Interviewer: The target is restriction endonuclease subunit S from Pseudomonadota: MSSNWEFVRLGDHCSKIGSGATPKGGKNVYLESGDVALIRSQNIYNEGFKQGGLAYITNSAAEKLENVCVLAGDILLNITGDSVARVCLAPNKYLPARVNQHVAIIRPDANVFDSRFLRYYLSSPAQQNILLTIASAGATRNALTKGNIEELKVVKPMLSVQKWIADQLESLDREGANKQVISSQADSLIKIS

The starting design is a 92-residue minibinder: SIEETVDKMIEFIEESEELSEKKKKKFIKKIKKAAKKLEKKVSGDEPEQLEMQKALIFIFIELYARFASGDDDDDEEEEEEEEEEEEEEEEE

Computed backbone of the complex, before any changes:
Amino acid sequence: MSSNWEFVRLGDHCSKIGSGATPKGGKNVYLESGDVALIRSQNIYNEGFKQGGLAYITNSAAEKLENVCVLAGDILLNITGDSVARVCLAPNKYLPARVNQHVAIIRPDANVFDSRFLRYYLSSPAQQNILLTIASAGATRNALTKGNIEELKVVKPMLSVQKWIADQLESLDREGANKQVISSQADSLIKIS
Amino acid sequence: SIEETVDKMIEFIEESEELSEKKKKKFIKKIKKAAKKLEKKVSGDEPEQLEMQKALIFIFIELYARFASGDDDDDEEEEEEEEEEEEEEEEE
Repeated sequence: MSSNWEFVRLGDHCSKIGSGATPKGGKNVYLESGDVALIRSQNIYNEGFKQGGLAYITNSAAEKLENVCVLAGDILLNITGDSVARVCLAPNKYLPARVNQHVAIIRPDANVFDSRFLRYYLSSPAQQNILLTIASAGATRNALTKGNIEELKVVKPMLSVQKWIADQLESLDREGANKQVISSQADSLIKIS
Repeated sequence: SIEETVDKMIEFIEESEELSEKKKKKFIKKIKKAAKKLEKKVSGDEPEQLEMQKALIFIFIELYARFASGDDDDDEEEEEEEEEEEEEEEEE
């Protein structure tokens, strides 16, 4: 076994890194519900995908956005605005979907990365601080470019290790869901001191 | 609990095929040290304990990357060298 953990350039192990676009056709392409979702920055949180306010688009509009089709295993990253750096897994329940211009798709090679592991890693406090620092270094606005995302250095353990880590974090997230309100209040009190 | 998370990490480390027995011992020692530090920072509430368990998992990722790459912690490496000089039986 000669497997060495290393920090790798994220762009070298993804088949896609790119943002979407605003659907053409004005309000006529938006539906209250439908076959194809349009995921926007408001749906993406480090805690996970939020379906509140999820938009849907006509099949015709979706065909024009096929190049930003969301696949299972994709990681969705907010790349502009006040919510920049928020990251989550693609919501399998709401596929097929497209992303707009404020959301990037990161599609890791499944032979190299478990996407749950990579999503947890990118949402970790250390990586969030790196992403926000990169975004704020832009001269005119908070933004992450394709190049910024490609050049991220991420740790690459063996897949079995990645899966074990992701399983532990998912288990803790399930336990902590009821307790997050209390924890937020405690975090605020801790920060005041 | 942090203790349960540490126990699971130790089991995972012990079963690793990537790490030598020497590296496994160093890794486990550093995980226990990190867990002890995190316990001191928590006021004792269960929600804060879960946050510290997640923090420990992120520390585990960083340490595993170090030990799997062969890059040891300088402090741990220095402690081990002193212990090896005084009490170690030769491995060679």

Where do they meet?

Designer: The binder's third helix lies along a largely hydrophobic surface. Its I57, F58, F60 and I61 cover a patch that includes target Y120, Y121, W164, I165 and L169. At one end, binder E46 and K54 form salt bridges with target K179 and D173, respectively. At the other, binder Y64, A65 and A68 meet the area around target W5 and F7. From the first helix, binder F12 reaches target V161 and W164. Every structure and effect on binding here is a computational prediction, not a measurement.

Interviewer: Binder E85, in the fourth helix, has no lasting contact with the target. Could E85A boost binding?

Designer: No, predicted binding stays level, so the starting design remains the parent sequence. The binder shifts position, but alanine makes no steady contact either, which suggests this charge matters little to the interface.

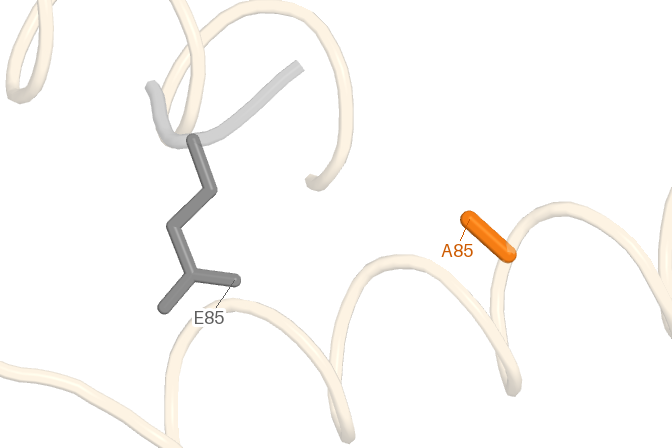
E85A, with the old binder overlaid on the new pose, the old side chain gray and the new one orange; target residues, blue in close-ups, are too distant to appear. In every panel, a dashed line is a polar contact in that particular model; the text follows the consensus of the predictions, so the two can differ.

Interviewer: What is your verdict on F12V, which replaces the ring against target V161 and W164: a help, a hindrance, or neither?

Designer: Neither, by the prediction, and it is not kept. Valine holds on to target V161 but loses W164. As the binder resettles, its K8 meets target W164, F60 reaches target W5, and Y64 takes over from E18 in hydrogen bonding to W5. Those gains may offset the lost ring.

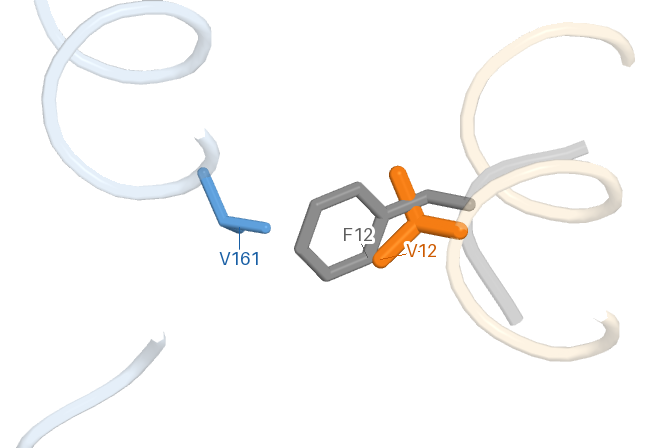
F12V beside target V161, with the old binder overlaid on the new pose.

Interviewer: Binder S1 sits at the chain's start, without a steady target partner. If we introduce S1M, should we expect improvement?

Designer: Yes, improvement is expected, and this mutant becomes the parent sequence. Methionine finds no steady partner either, but the pose changes, bringing binder T5, K8 and M9 against target W164. Binder E18 loses a hydrogen bond to target W5, while F58 and F60 leave target P125 and W164, respectively. Closer engagement of the first helix may explain the gain, though the contacts don't show how methionine causes it.

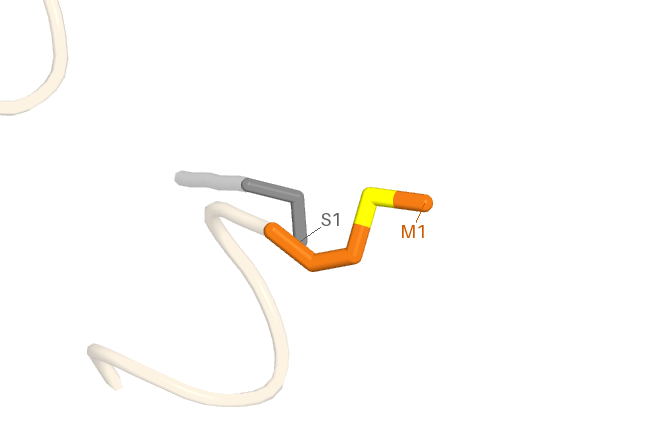
S1M, with the old binder overlaid on the new pose and no target residue near enough to draw.

Interviewer: Binder L50, in the third helix, rests against target E175. Before I put L50R on the order sheet, does it hurt binding?

Designer: No, it is predicted to be essentially neutral, so leucine stays. Arginine spreads over target L172, E175 and G176, but brings its positive charge near target K179. Repulsion may cancel the added packing.

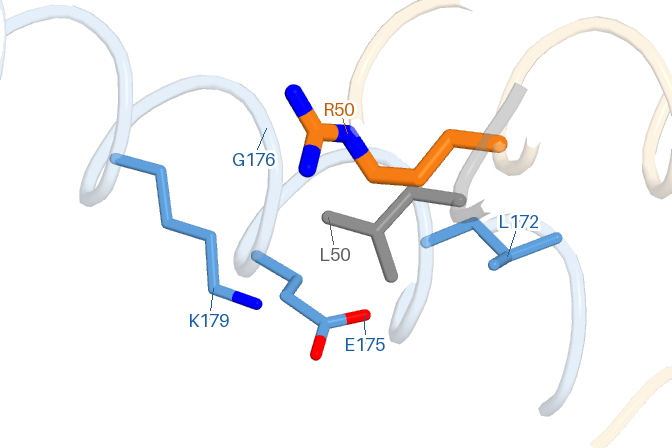
L50R with target L172, E175, G176 and K179.

Interviewer: Binder Y64 lies against target W5 and V155 and hydrogen bonds to the W5 backbone. What is the expected affinity change for Y64W?

Designer: None to speak of is predicted, and the parent sequence stands. Tryptophan still meets target W5, but gives up the hydrogen bond and V155. A larger ring apparently offers no net advantage here.

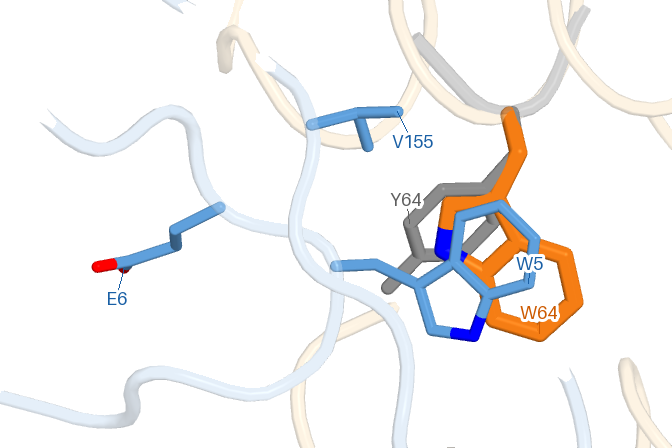
Y64W with target W5, E6 and V155.

Interviewer: Binder A68, late in the third helix, only grazes target W5. Would A68V be preferred over the parent sequence?

Designer: No, neither is predicted to bind better, so alanine remains. Valine sits more fully against target W5, but a little extra hydrophobic contact at the edge of the site seems to count for little.

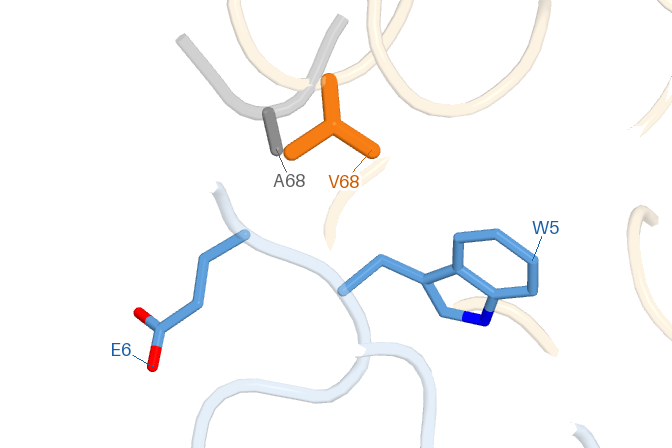
A68V with target W5 and E6.

Interviewer: Binder K8, in the first helix, lies against target W164. Could K8L boost binding?

Designer: No, it is predicted to reduce binding, and lysine stays. Leucine only brushes target W164 and Q168. The binder moves, its T5 and M9 leaving W164 and its I57 leaving target I165, although F58 regains target P125. Lysine's long, flexible chain may lie along the tryptophan ring in a way that branched leucine cannot.

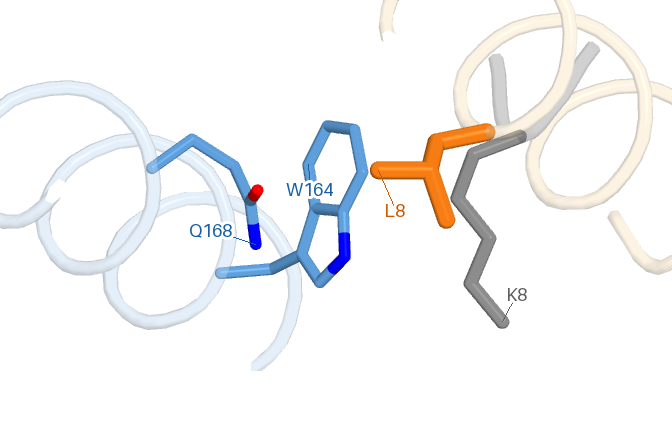
K8L with target W164 and Q168, the old binder overlaid on the new pose.

Interviewer: Binder E46 makes the salt bridge to target K179. Is E46K a help, a hindrance, or neither?

Designer: Neither, really, as modelled, and glutamate is retained. The bridge disappears and lysine merely skims target E175. This pair is probably dispensable, as salt bridges exposed to water often are.

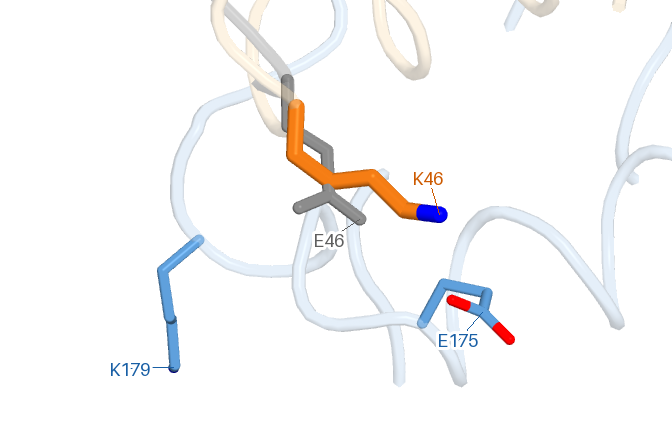
E46K with target E175 and K179.

Interviewer: Binder E17, in the loop after the first helix, has no stable target contact. Should we expect E17S to improve things?

Designer: No, expect no meaningful change, so the parent sequence holds. Serine forms no stable contact either, so removing the charge presumably disturbs little.

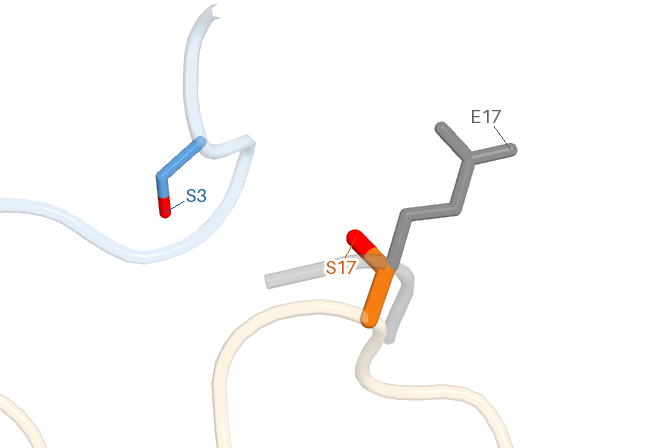
E17S near target S3.

Interviewer: Binder A55, in the third helix, touches target A186. Before I order A55S, does it hurt binding?

Designer: No, the computed effect is about neutral, and it is not carried forward. The more polar serine loses that contact, which suggests it contributes little.

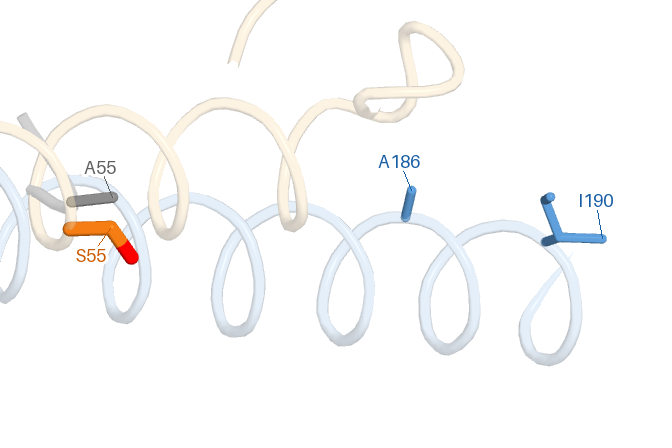
A55S with target A186 and I190.

Interviewer: Binder T5 is one of the first-helix residues on target W164. What affinity change is expected for T5S?

Designer: No appreciable one is predicted, so threonine stays. Serine still meets target W164. In a shifted pose, binder S16 and F27 reach target W5, S16 with a hydrogen bond, while binder I57 loses target I165. Threonine's methyl group appears to be optional.

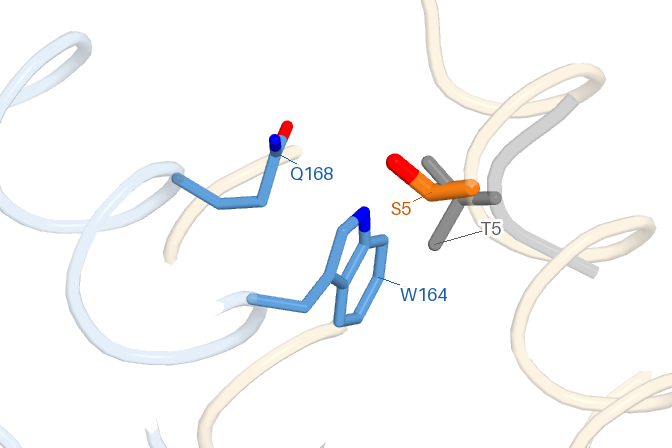
T5S with target W164 and Q168.

Interviewer: Binder K54 lies across target L169 and L172 and pairs with D173. Would the K54T mutant be preferred for engaging the target?

Designer: No, the parent sequence is predicted to bind better and is kept. Threonine loses those partners and touches target I182 instead. The binder repositions, with its L50, F58 and I59 meeting target A177, I182 and L189, respectively. Lysine probably suits this spot because its hydrocarbon stem covers the leucines while its charged tip reaches the aspartate. Threonine lacks both the length and the charge.

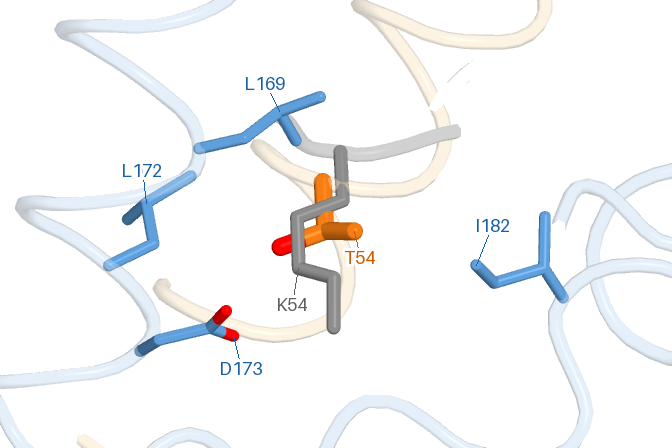
K54T with target L169, L172, D173 and I182.

Interviewer: Binder A65 sits against target F7, on a strand. Could A65S strengthen binding?

Designer: No, modelled binding stays level, and alanine remains. Serine keeps the contact with target F7, probably because it is small enough to occupy much the same space.

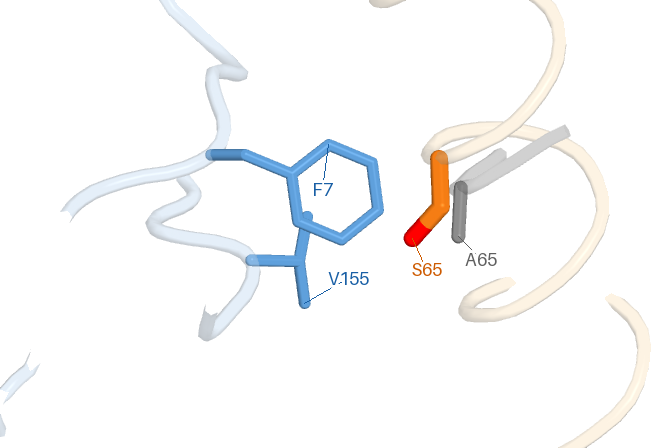
A65S with target F7 and V155.

Interviewer: Binder loop residue E18 contacts target N4 and W5 and, in the current parent sequence, hydrogen bonds to the W5 backbone. What is your verdict on E18R?

Designer: Neither a help nor a hindrance is predicted, so it is set aside. Arginine loses the hydrogen bond and has only glancing contact with target N4 and W5. The interface seems not to depend on this attachment.

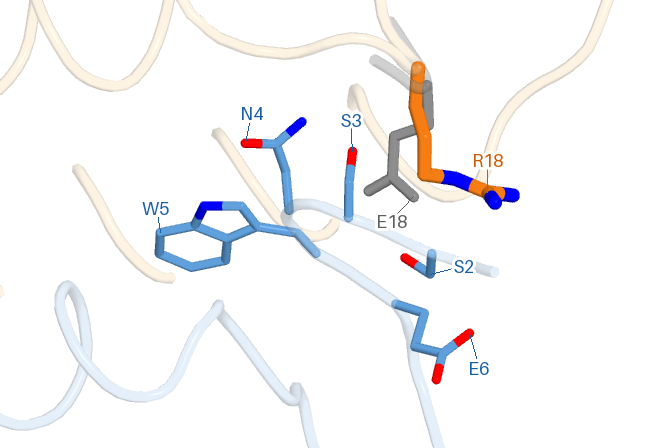
E18R with target S2, S3, N4, W5 and E6.

Interviewer: Back at binder E17, which lacks a steady partner, should we expect improvement if we introduce E17M?

Designer: No, expect much the same binding, and the parent sequence is unchanged. Methionine just grazes target W5. The pose moves so that binder F58 and F60 regain target P125 and W164, while binder T5 and K8 leave W164 and I57 leaves target I165. The exchanges may roughly balance.

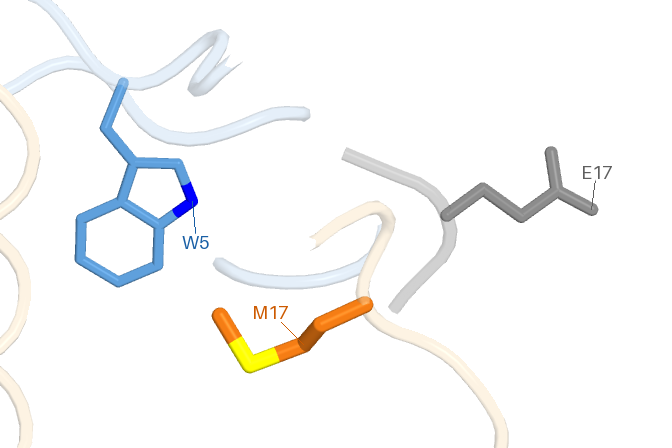
E17M beside target W5, with the old binder overlaid on the new pose.

Interviewer: Y64M replaces the binder tyrosine that touches target W5 and V155 and bonds to the W5 backbone. Before it goes on the order sheet, does it hurt binding?

Designer: No, it is actually predicted to help, and it joins S1M in the parent sequence. Methionine settles against target W5 and P157 without the hydrogen bond. Binder F27, in the second helix, also reaches W5, while binder I57 and A65 lose target I165 and F7, respectively. Since tryptophan here makes no predicted difference, a flexible hydrophobic chain may fit this spot better than either rigid ring.

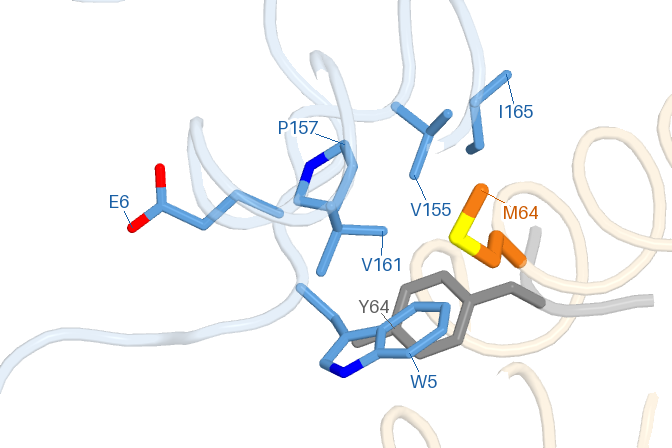
Y64M with target W5, E6, V155, P157, V161 and I165.

Interviewer: Binder F12 still covers target V161 and W164. What is the expected affinity change for F12E?

Designer: A decrease is predicted, so phenylalanine stays. Glutamate keeps target V161 and loses W164. Valine does the same without a predicted penalty, albeit in an earlier parent sequence, so the likelier problem is placing a charge against a hydrophobic surface.

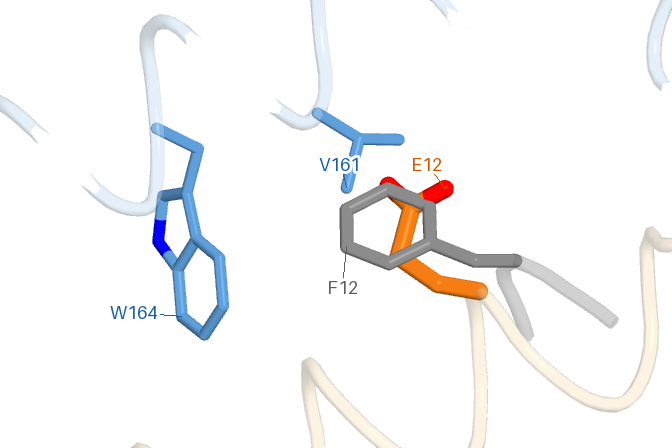
F12E with target V161 and W164.

Interviewer: Which design comes out best overall?

Designer: S1M+Y64M, which has a confidently modelled interface and is predicted to bind better than the start: MIEETVDKMIEFIEESEELSEKKKKKFIKKIKKAAKKLEKKVSGDEPEQLEMQKALIFIFIELMARFASGDDDDDEEEEEEEEEEEEEEEEE

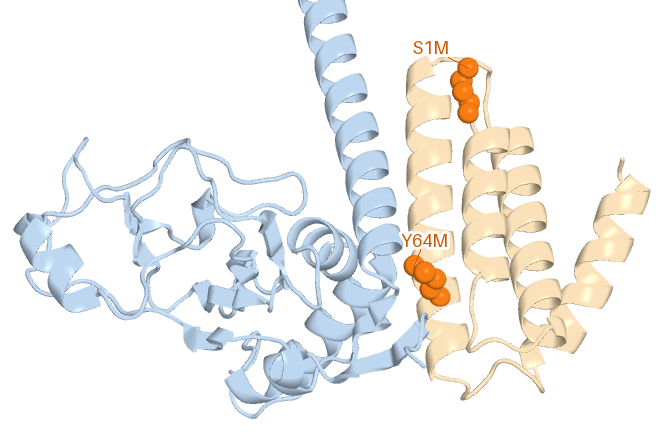
The final complex, with the target pale blue, the binder pale orange and the S1M+Y64M side chains as orange spheres.

Interviewer: What does this target want from a binder?

Designer: The predictions favor a helix with a hydrophobic face, here binder I57, F58, F60 and I61, over target Y120, Y121, I165 and L169, although no mutant probes those binder positions. Beside them, they favor lysine at binder 54, spanning target L169 and L172 to reach D173.

Around target W164, they favor a closely engaged first helix, with lysine at binder 8 and a hydrophobic residue at 12. Against target W5 and P157, flexible methionine at binder 64 is preferred to tyrosine or tryptophan. Methionine at binder 1 is also favored, apparently indirectly.

The changes to avoid are short, uncharged threonine at binder 54, branched leucine at 8 and negatively charged glutamate at 12. The substitutions at binder 5, 17, 18, 46, 50, 55, 65, 68 and 85 leave predicted binding about level, so gaining or losing a contact is not enough by itself to tell whether a mutation will be favored.